The target is a lasso peptide biosynthesis PqqD family chaperone from Desulfobacteraceae.

Target sequence: MILDTKVTRSDEVLTSEVDGEVVMMSIDAGTYSGLDAIGSKIWELLEKPITVSEICDIMMSRYDVERDVCEKDVLSFLEDLASDNTIRIVDADR

Starting nanobody, numbered sequentially along the chain: QVQLQESGGGLVQAGGSLRLSCAASGSVVGGNPAGWYRQAPGKQREFVAISSDDTTNYAGSVKGRFTISRDNAKNTVYLQMNSLEPEDTAVYYCNVRRPGLIYWGQGTQVTVSA

In silico complex, binder last:
């Protein structure tokens, strides 16, 4: 996954909210996870197709973070979600 | 894909010991904070212990009795519980924290009889 990669929420994600935190469960993977405040904000952005670079730009405009740290953390977060089929890659030329 | 599975719970008399294990299905324990939480009936889930880099931290109620450790090669986190008290009775959950995400196990029951 690279900065120009476009991603969005998968259609098959089960989510619920407990005490203001999003809880996610992947039926295929049998994983059980929650989003922290930063993960929850990125999840909002994933409602529509968006590039990794655009996510980083938005997160840096809202949080005091160095670009290299933001890119590393956003990529790590998105790779985790992709590995659980929680997000999907959208081909930009399609 | 990360799955966490706790084991090692059971019934033990007060003053006894148990060792909980939390095995992860991915190489996620090394380099990431990992911890233990517990939930007694009718109570909210509460912090027990966490291992982060070179540090560990414990809830005041378990400090000196419980020890968190990890084996990164086996991708496993442990909780050694000594001098158990009936108040330690709960379902124990492990977690692993990654950027933006918290992975949880299904829990293991610990019951401490008087």

All structures and binding outcomes here are computational predictions, not measurements.

Could P99I, in the binder's CDR3 loop, boost predicted binding to the target?

Result: No, it is predicted to reduce binding sharply. In the starting design, P99 rests against the target's helical residues D73 and S76. With isoleucine, the model finds no reliable way to seat the binder. Proline's ring restricts the backbone, and this loop may depend on that restraint.

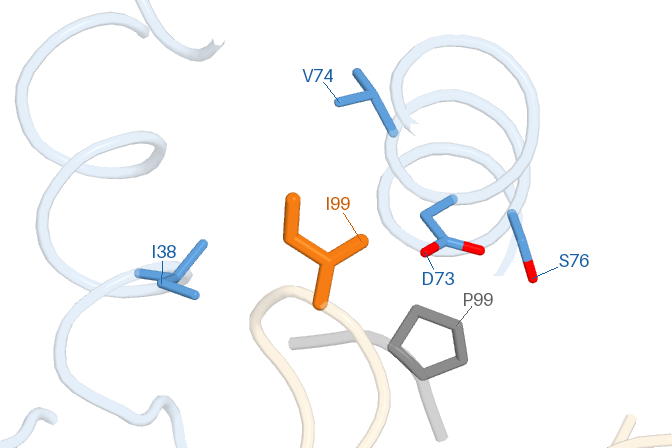
P99I near target I38, D73, V74 and S76, with the old side chain gray, the new one orange and the target's residues blue. The close-ups each come from a single predicted structure, whose polar contacts are dashed; the discussion ignores those that don't recur across predictions.

Does the variant combining G100D and L101Y show enhanced predicted affinity over the starting design?

Result: No, predicted affinity is greatly diminished. Binder G100 makes a backbone hydrogen bond to target D36, while L101 lies against target L35, F77, D80 and L81. The variant has no dependable pose. Aspartate could be repelled by nearby acidic residues, and tyrosine could crowd the leucine's site, but their effects cannot be separated.

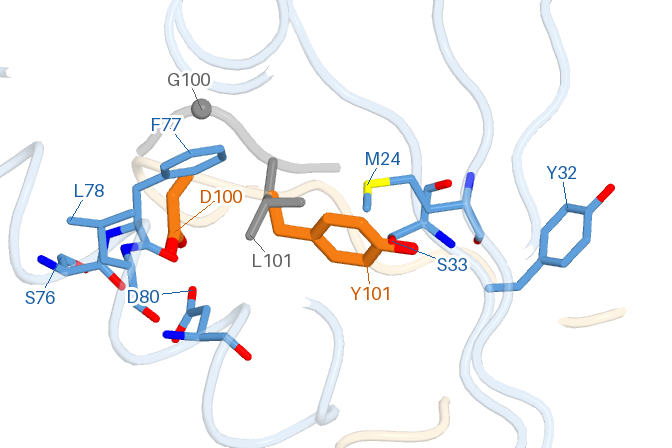
G100D and L101Y laid onto the earlier design's pose, near target Y32, S33, F77 and D80.

How does predicted binding shift, if at all, with P99F and L101N together?

Result: The prediction shifts far downward, and the binder's placement is again uncertain. Phenylalanine replaces the compact proline beside target D73, and a polar amide replaces the leucine against target L35, F77 and L81. Either could be responsible, so the starting design stays.

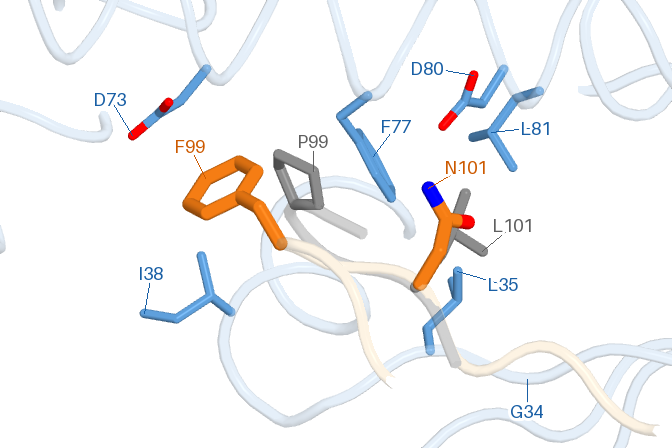
P99F and L101N near target L35, D73, F77 and L81.

If we swap in G100F, is the binder expected to hold the target any differently?

Result: Yes, it is predicted to hold on better. F100 keeps glycine's backbone bond to target D36 and adds a ring that meets target I38, G39, I42, D73, V74 and F77. Filling this largely hydrophobic pocket between helices probably explains the gain. Binder Y103 also gains a hydrogen bond to target D84, while binder R98 fits less closely against target D80. G100F is carried forward.

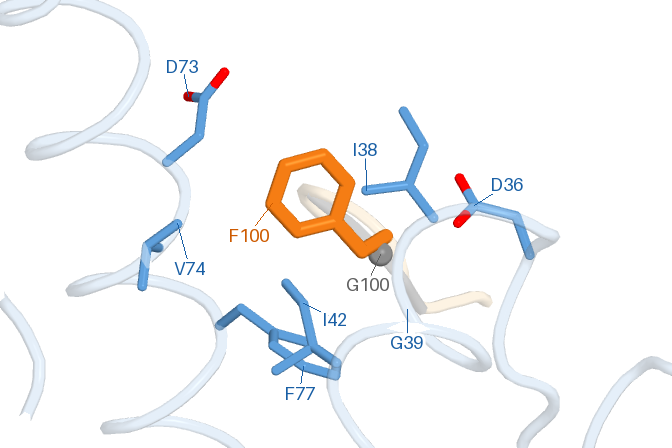
G100F among target D36, I38, G39, I42, V74 and F77.

Briefly, what does F100Q do to predicted binding?

Result: It severely impairs predicted binding relative to the best design so far, leaving no trustworthy pose. Glutamine offers a flexible, polar side chain where the ring met target I38, I42, V74 and F77. Burying an amide there would probably cost hydrogen bonds to water with little in return.

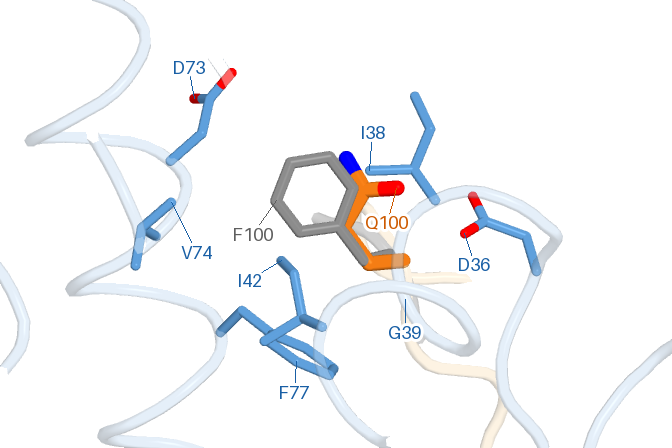
F100Q beside target I38, I42, V74 and F77.

Could P99L strengthen predicted binding in the best design so far?

Result: No, it is expected to reduce binding. Leucine retains proline's contact with target D73 and also reaches S76, and binder L101 and I102 gain contacts with target L35 and G34, respectively. However, binder F100 loses touch with target V74, and the hydrogen bonds from binder R98 to target S76 and binder Y103 to target D84 disappear. The loop seems to settle less favorably despite its new contacts.

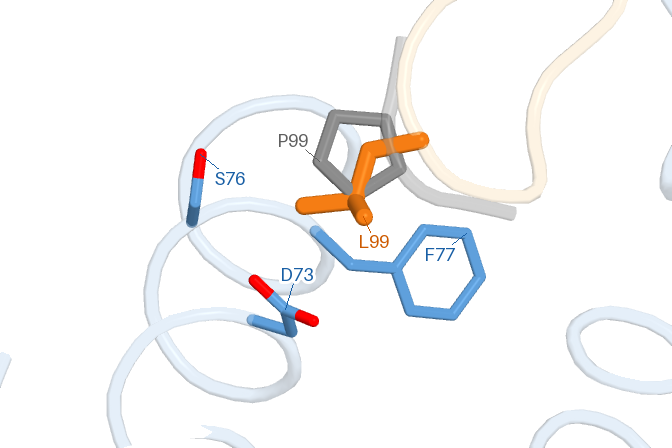
P99L near target D73, S76 and F77.

Does the F100N variant show enhanced predicted affinity over the best design so far?

Result: No, computed affinity is diminished. Asparagine keeps the backbone bond to target D36, adds another hydrogen bond to that residue and still touches I38 and F77. It gives up target G39, I42, D73 and V74. The extra bond, even with new binder contacts at target T31, apparently cannot compensate for a poorly filled pocket.

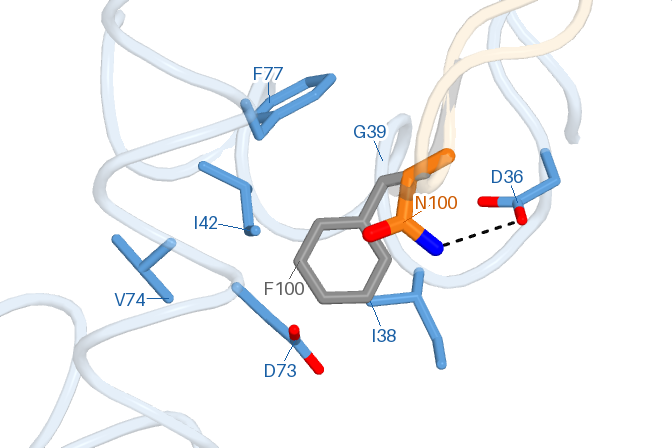
F100N near target D36, I38, I42, V74 and F77.

Which way, if any, does predicted binding shift with L101I?

Result: The prediction shifts upward. In the best design so far, L101 touches target S33, F77 and D80. Isoleucine keeps S33 and F77 but trades the acidic D80 for the nonpolar L35, while binder R98 regains its close fit against D80. Isoleucine branches next to the backbone, which may suit both this surface and the extended shape of the loop. L101I joins G100F.

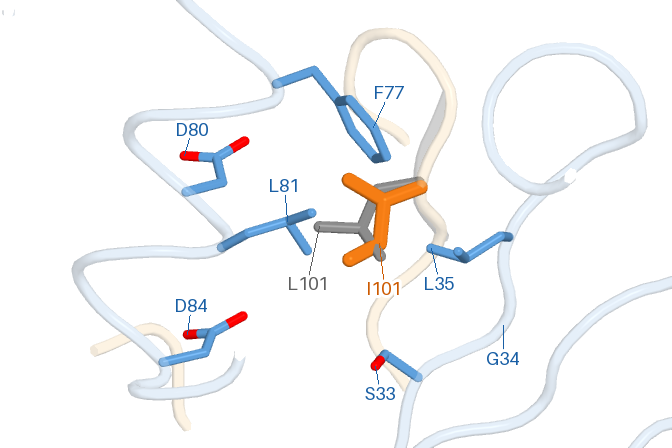
L101I near target S33, L35, F77 and D80.

If we swap in P99I now, with F100 and I101 present, is the binder expected to hold on any differently?

Result: Not really; its predicted hold is about the same, so proline stays. Isoleucine preserves the contact with target D73, although binder R98 loses its hydrogen bond to target S76 and its snug fit against D80, and binder F100 loses target V74. The same edit was very damaging in the starting design, suggesting that better anchored neighbors make proline less necessary.

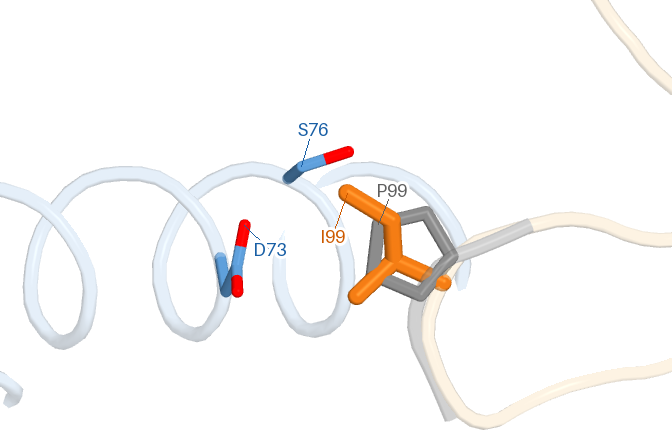
P99I beside target D73 and S76.

Briefly, what is the predicted effect of R98S, also in CDR3?

Result: It impairs modelled binding severely, and no convincing pose remains. Binder R98 forms a salt bridge with target D80, lies against that residue and hydrogen bonds to target S76. Serine has neither the reach nor the positive charge to do this. Since the S76 bond has already proved dispensable, the charge pairing is probably the greater loss.

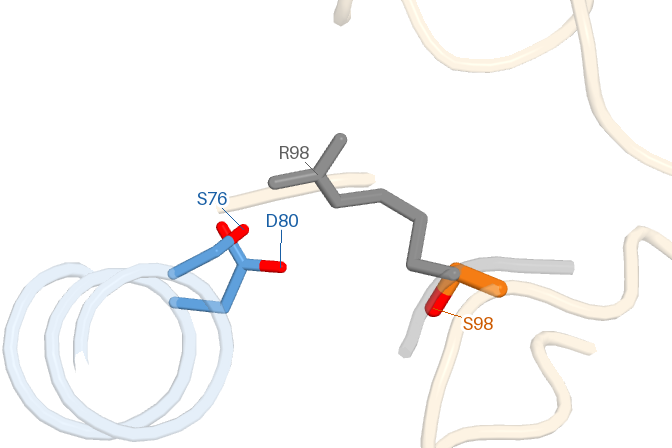
R98S near target S76 and D80.

Could P99Y and F100N together boost predicted binding?

Result: No, they are predicted to reduce it greatly. Tyrosine leaves proline's partner, target D73, for S76, F77 and D80, while asparagine again bonds to target D36 and vacates much of the pocket. Binder R97 gains a salt bridge to D36, but binder Q1 loses its contact with target A29 and its hydrogen bond to S83. F100N was already unfavorable alone in an earlier design, so tyrosine's share is unclear.

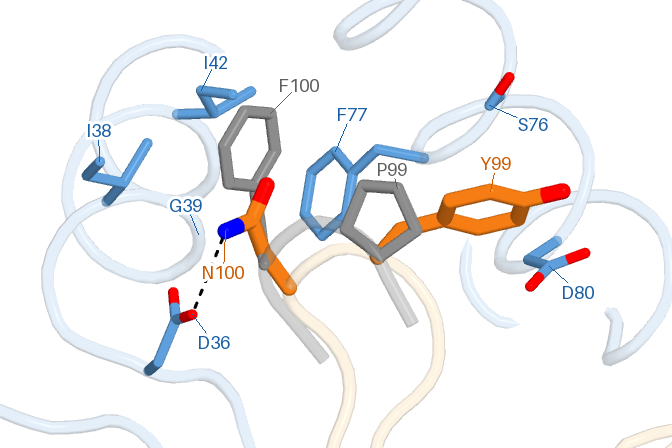
P99Y and F100N near target D36, I38, S76, F77 and D80.

Does the CDR3 variant I102H show enhanced predicted affinity over the best design so far?

Result: No, predicted affinity is comparable, and the edit is not kept. Both residues hydrogen bond to target G34 backbone to backbone, an interaction that needs no particular side chain, which probably explains the tolerance. Binder Q1 and Q3 lose contacts with target A29 at no evident cost.

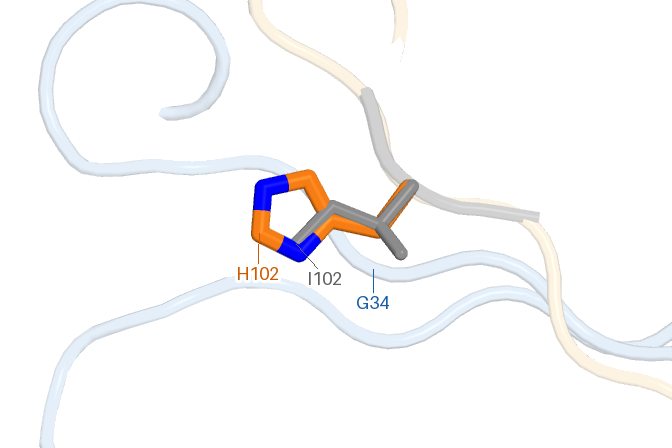
I102H beside target G34.

How does predicted binding shift, if at all, with I101P?

Result: The prediction shifts steeply downward, with no reliable placement of the binder. I101 lies against target S33, L35 and F77, between binder residues whose backbones bond to target D36 and G34. Proline may distort this stretch, and its short ring probably covers the hydrophobic surface less well.

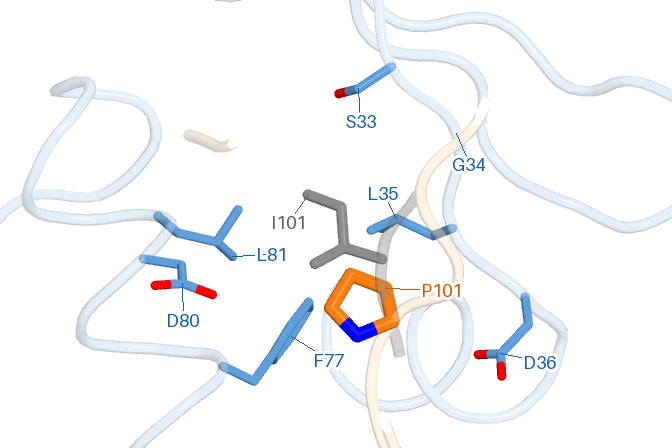
I101P near target S33, G34, L35, D36 and F77.

If we swap in V29I and I102T together, is the binder expected to hold on any differently?

Result: Yes, it is predicted to hold on better, and both edits are carried forward. Binder position 29, in CDR1, makes no consistent target contact with either side chain, and T102 keeps isoleucine's backbone bond to target G34. The contacts do not explain the gain, and neither edit can be credited alone.

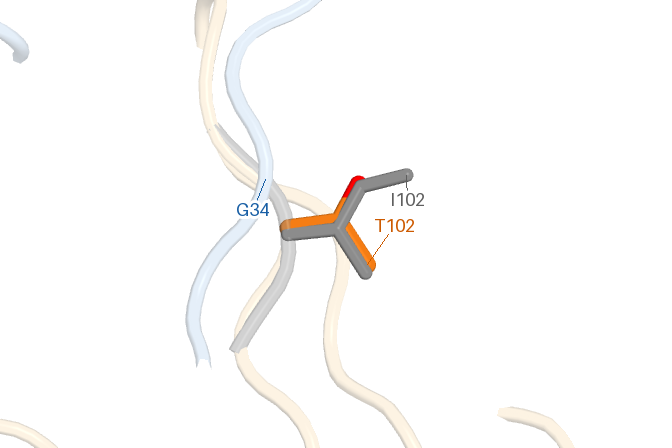
I102T beside target G34.

Briefly, what does P99N mean for predicted binding?

Result: It greatly impairs predicted binding. Asparagine leaves target D73, touches S76 and F77, and hydrogen bonds to D80, the salt bridge partner of binder R98. Meanwhile, the bonds from binder Q1 to target S83 and R98 to target S76 vanish, as does the contact of binder F100 with target V74. The new polar interaction seems to come with a less favorable seating of the loop.

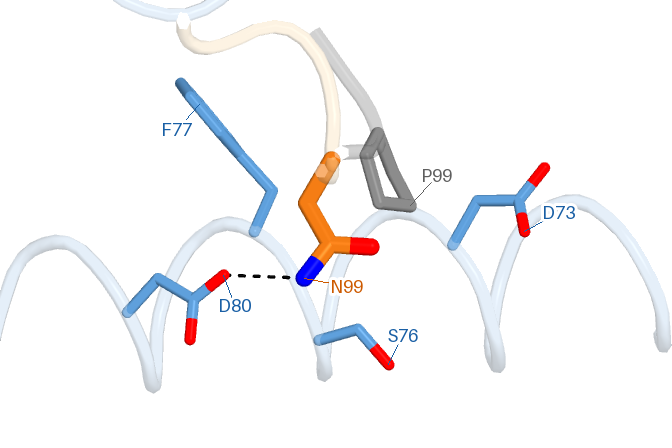
P99N near target D73, S76, F77 and D80.

Could P99S boost predicted binding over the best design so far?

Result: No, it is predicted to reduce binding sharply. Serine exchanges proline's contact with target D73 for a hydrogen bond to S76. Binder R98 loses its own bond to S76 and its close fit against D80, and binder Q1 again loses its bond to target S83. New contacts from binder I101 to target L81 and binder Y103 to target D80 do not make up for this. Like asparagine, serine may let the loop slip out of position.

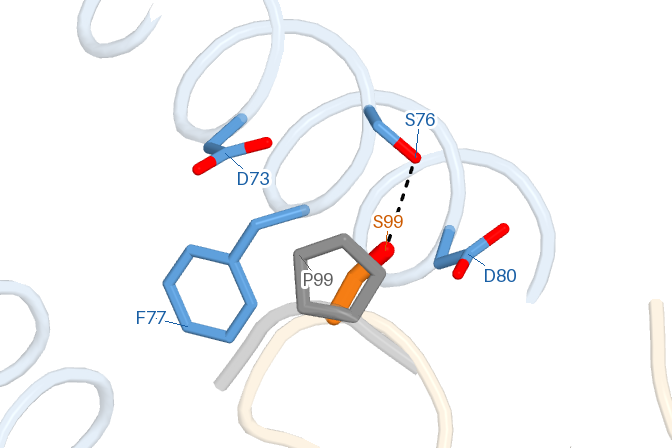
P99S near target D73, S76, F77 and D80.

Does the P99V variant show enhanced predicted affinity over the best design so far?

Result: No, computed affinity is comparable, so proline remains. Valine keeps the contact with target D73 and adds S76, while binder R98 loses its bond to S76 and its close fit against D80. Those losses also occurred with serine, so they cannot alone explain serine's outcome. Like isoleucine, valine is nonpolar and branches next to the backbone, which may supply some of proline's restraint once the neighboring residues are anchored.

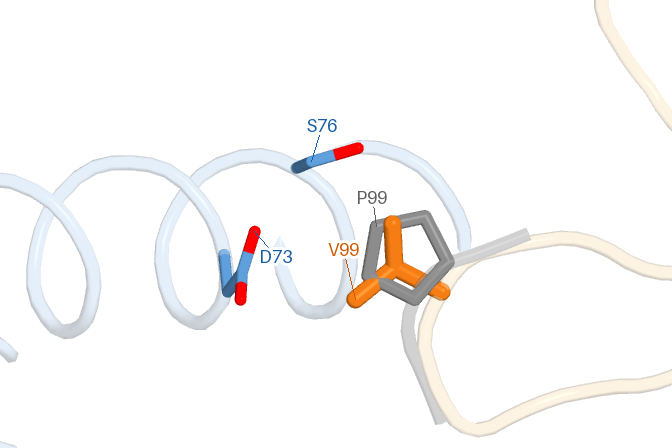
P99V beside target D73 and S76.

Which way, if any, does predicted binding shift with I101S and Y103H together?

Result: The prediction shifts downward. S101 touches only target L35, giving up S33 and F77. H103, also in CDR3, stays against target S33 and hydrogen bonds to it, but loses tyrosine's contact and hydrogen bond with target D84. Binder R98 also loosens against target S76 and D80. Reduced hydrophobic coverage and the missing D84 bond are both plausible causes, and this variant cannot distinguish them.

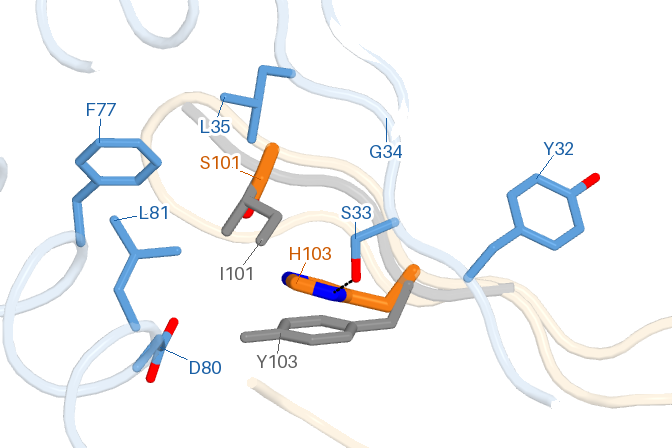
I101S and Y103H near target S33, L35, F77 and D80.

The best design overall carries V29I, G100F, L101I and I102T. It is predicted to bind far better than the starting design, with a confidently modelled interface.

Final sequence: QVQLQESGGGLVQAGGSLRLSCAASGSVIGGNPAGWYRQAPGKQREFVAISSDDTTNYAGSVKGRFTISRDNAKNTVYLQMNSLEPEDTAVYYCNVRRPFITYWGQGTQVTVSA

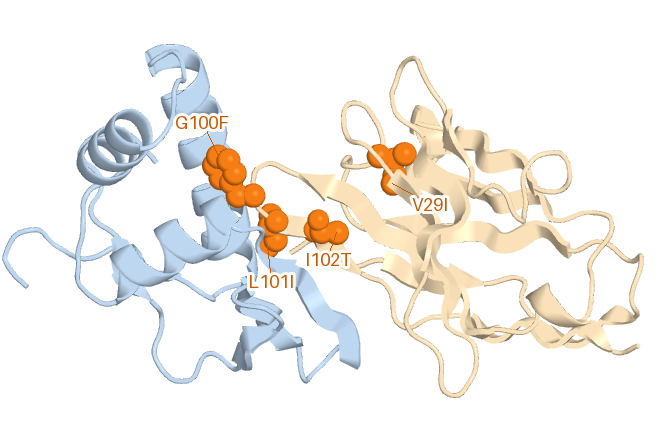
The final complex, with the target pale blue, the binder pale orange and side chains that differ from the start shown as orange spheres.

For this target, the predictions favor a binder whose CDR3 runs along a strand while reaching into the neighboring helices. Backbone hydrogen bonds join binder F100, T102 and framework W104 to target D36, G34 and Y32, respectively. Position 100 favors a large hydrophobic ring in the pocket lined by target I38, I42, V74 and F77. Position 101 favors a branched nonpolar side chain against target L35 and F77, with isoleucine ahead of leucine. Position 98 favors arginine, whose reach and charge suit target D80.

Position 99 favors proline against target D73, with valine or isoleucine tolerated once F100 and I101 are present. Position 102 accepts varied side chains that preserve its backbone bond. Y103 is worth retaining for its bond to target D84, though it was never changed alone. The predictions argue against polar residues at 99 or 100, leucine at 99, proline at 101 and serine at 98, and against giving up hydrophobic fit for an extra hydrogen bond.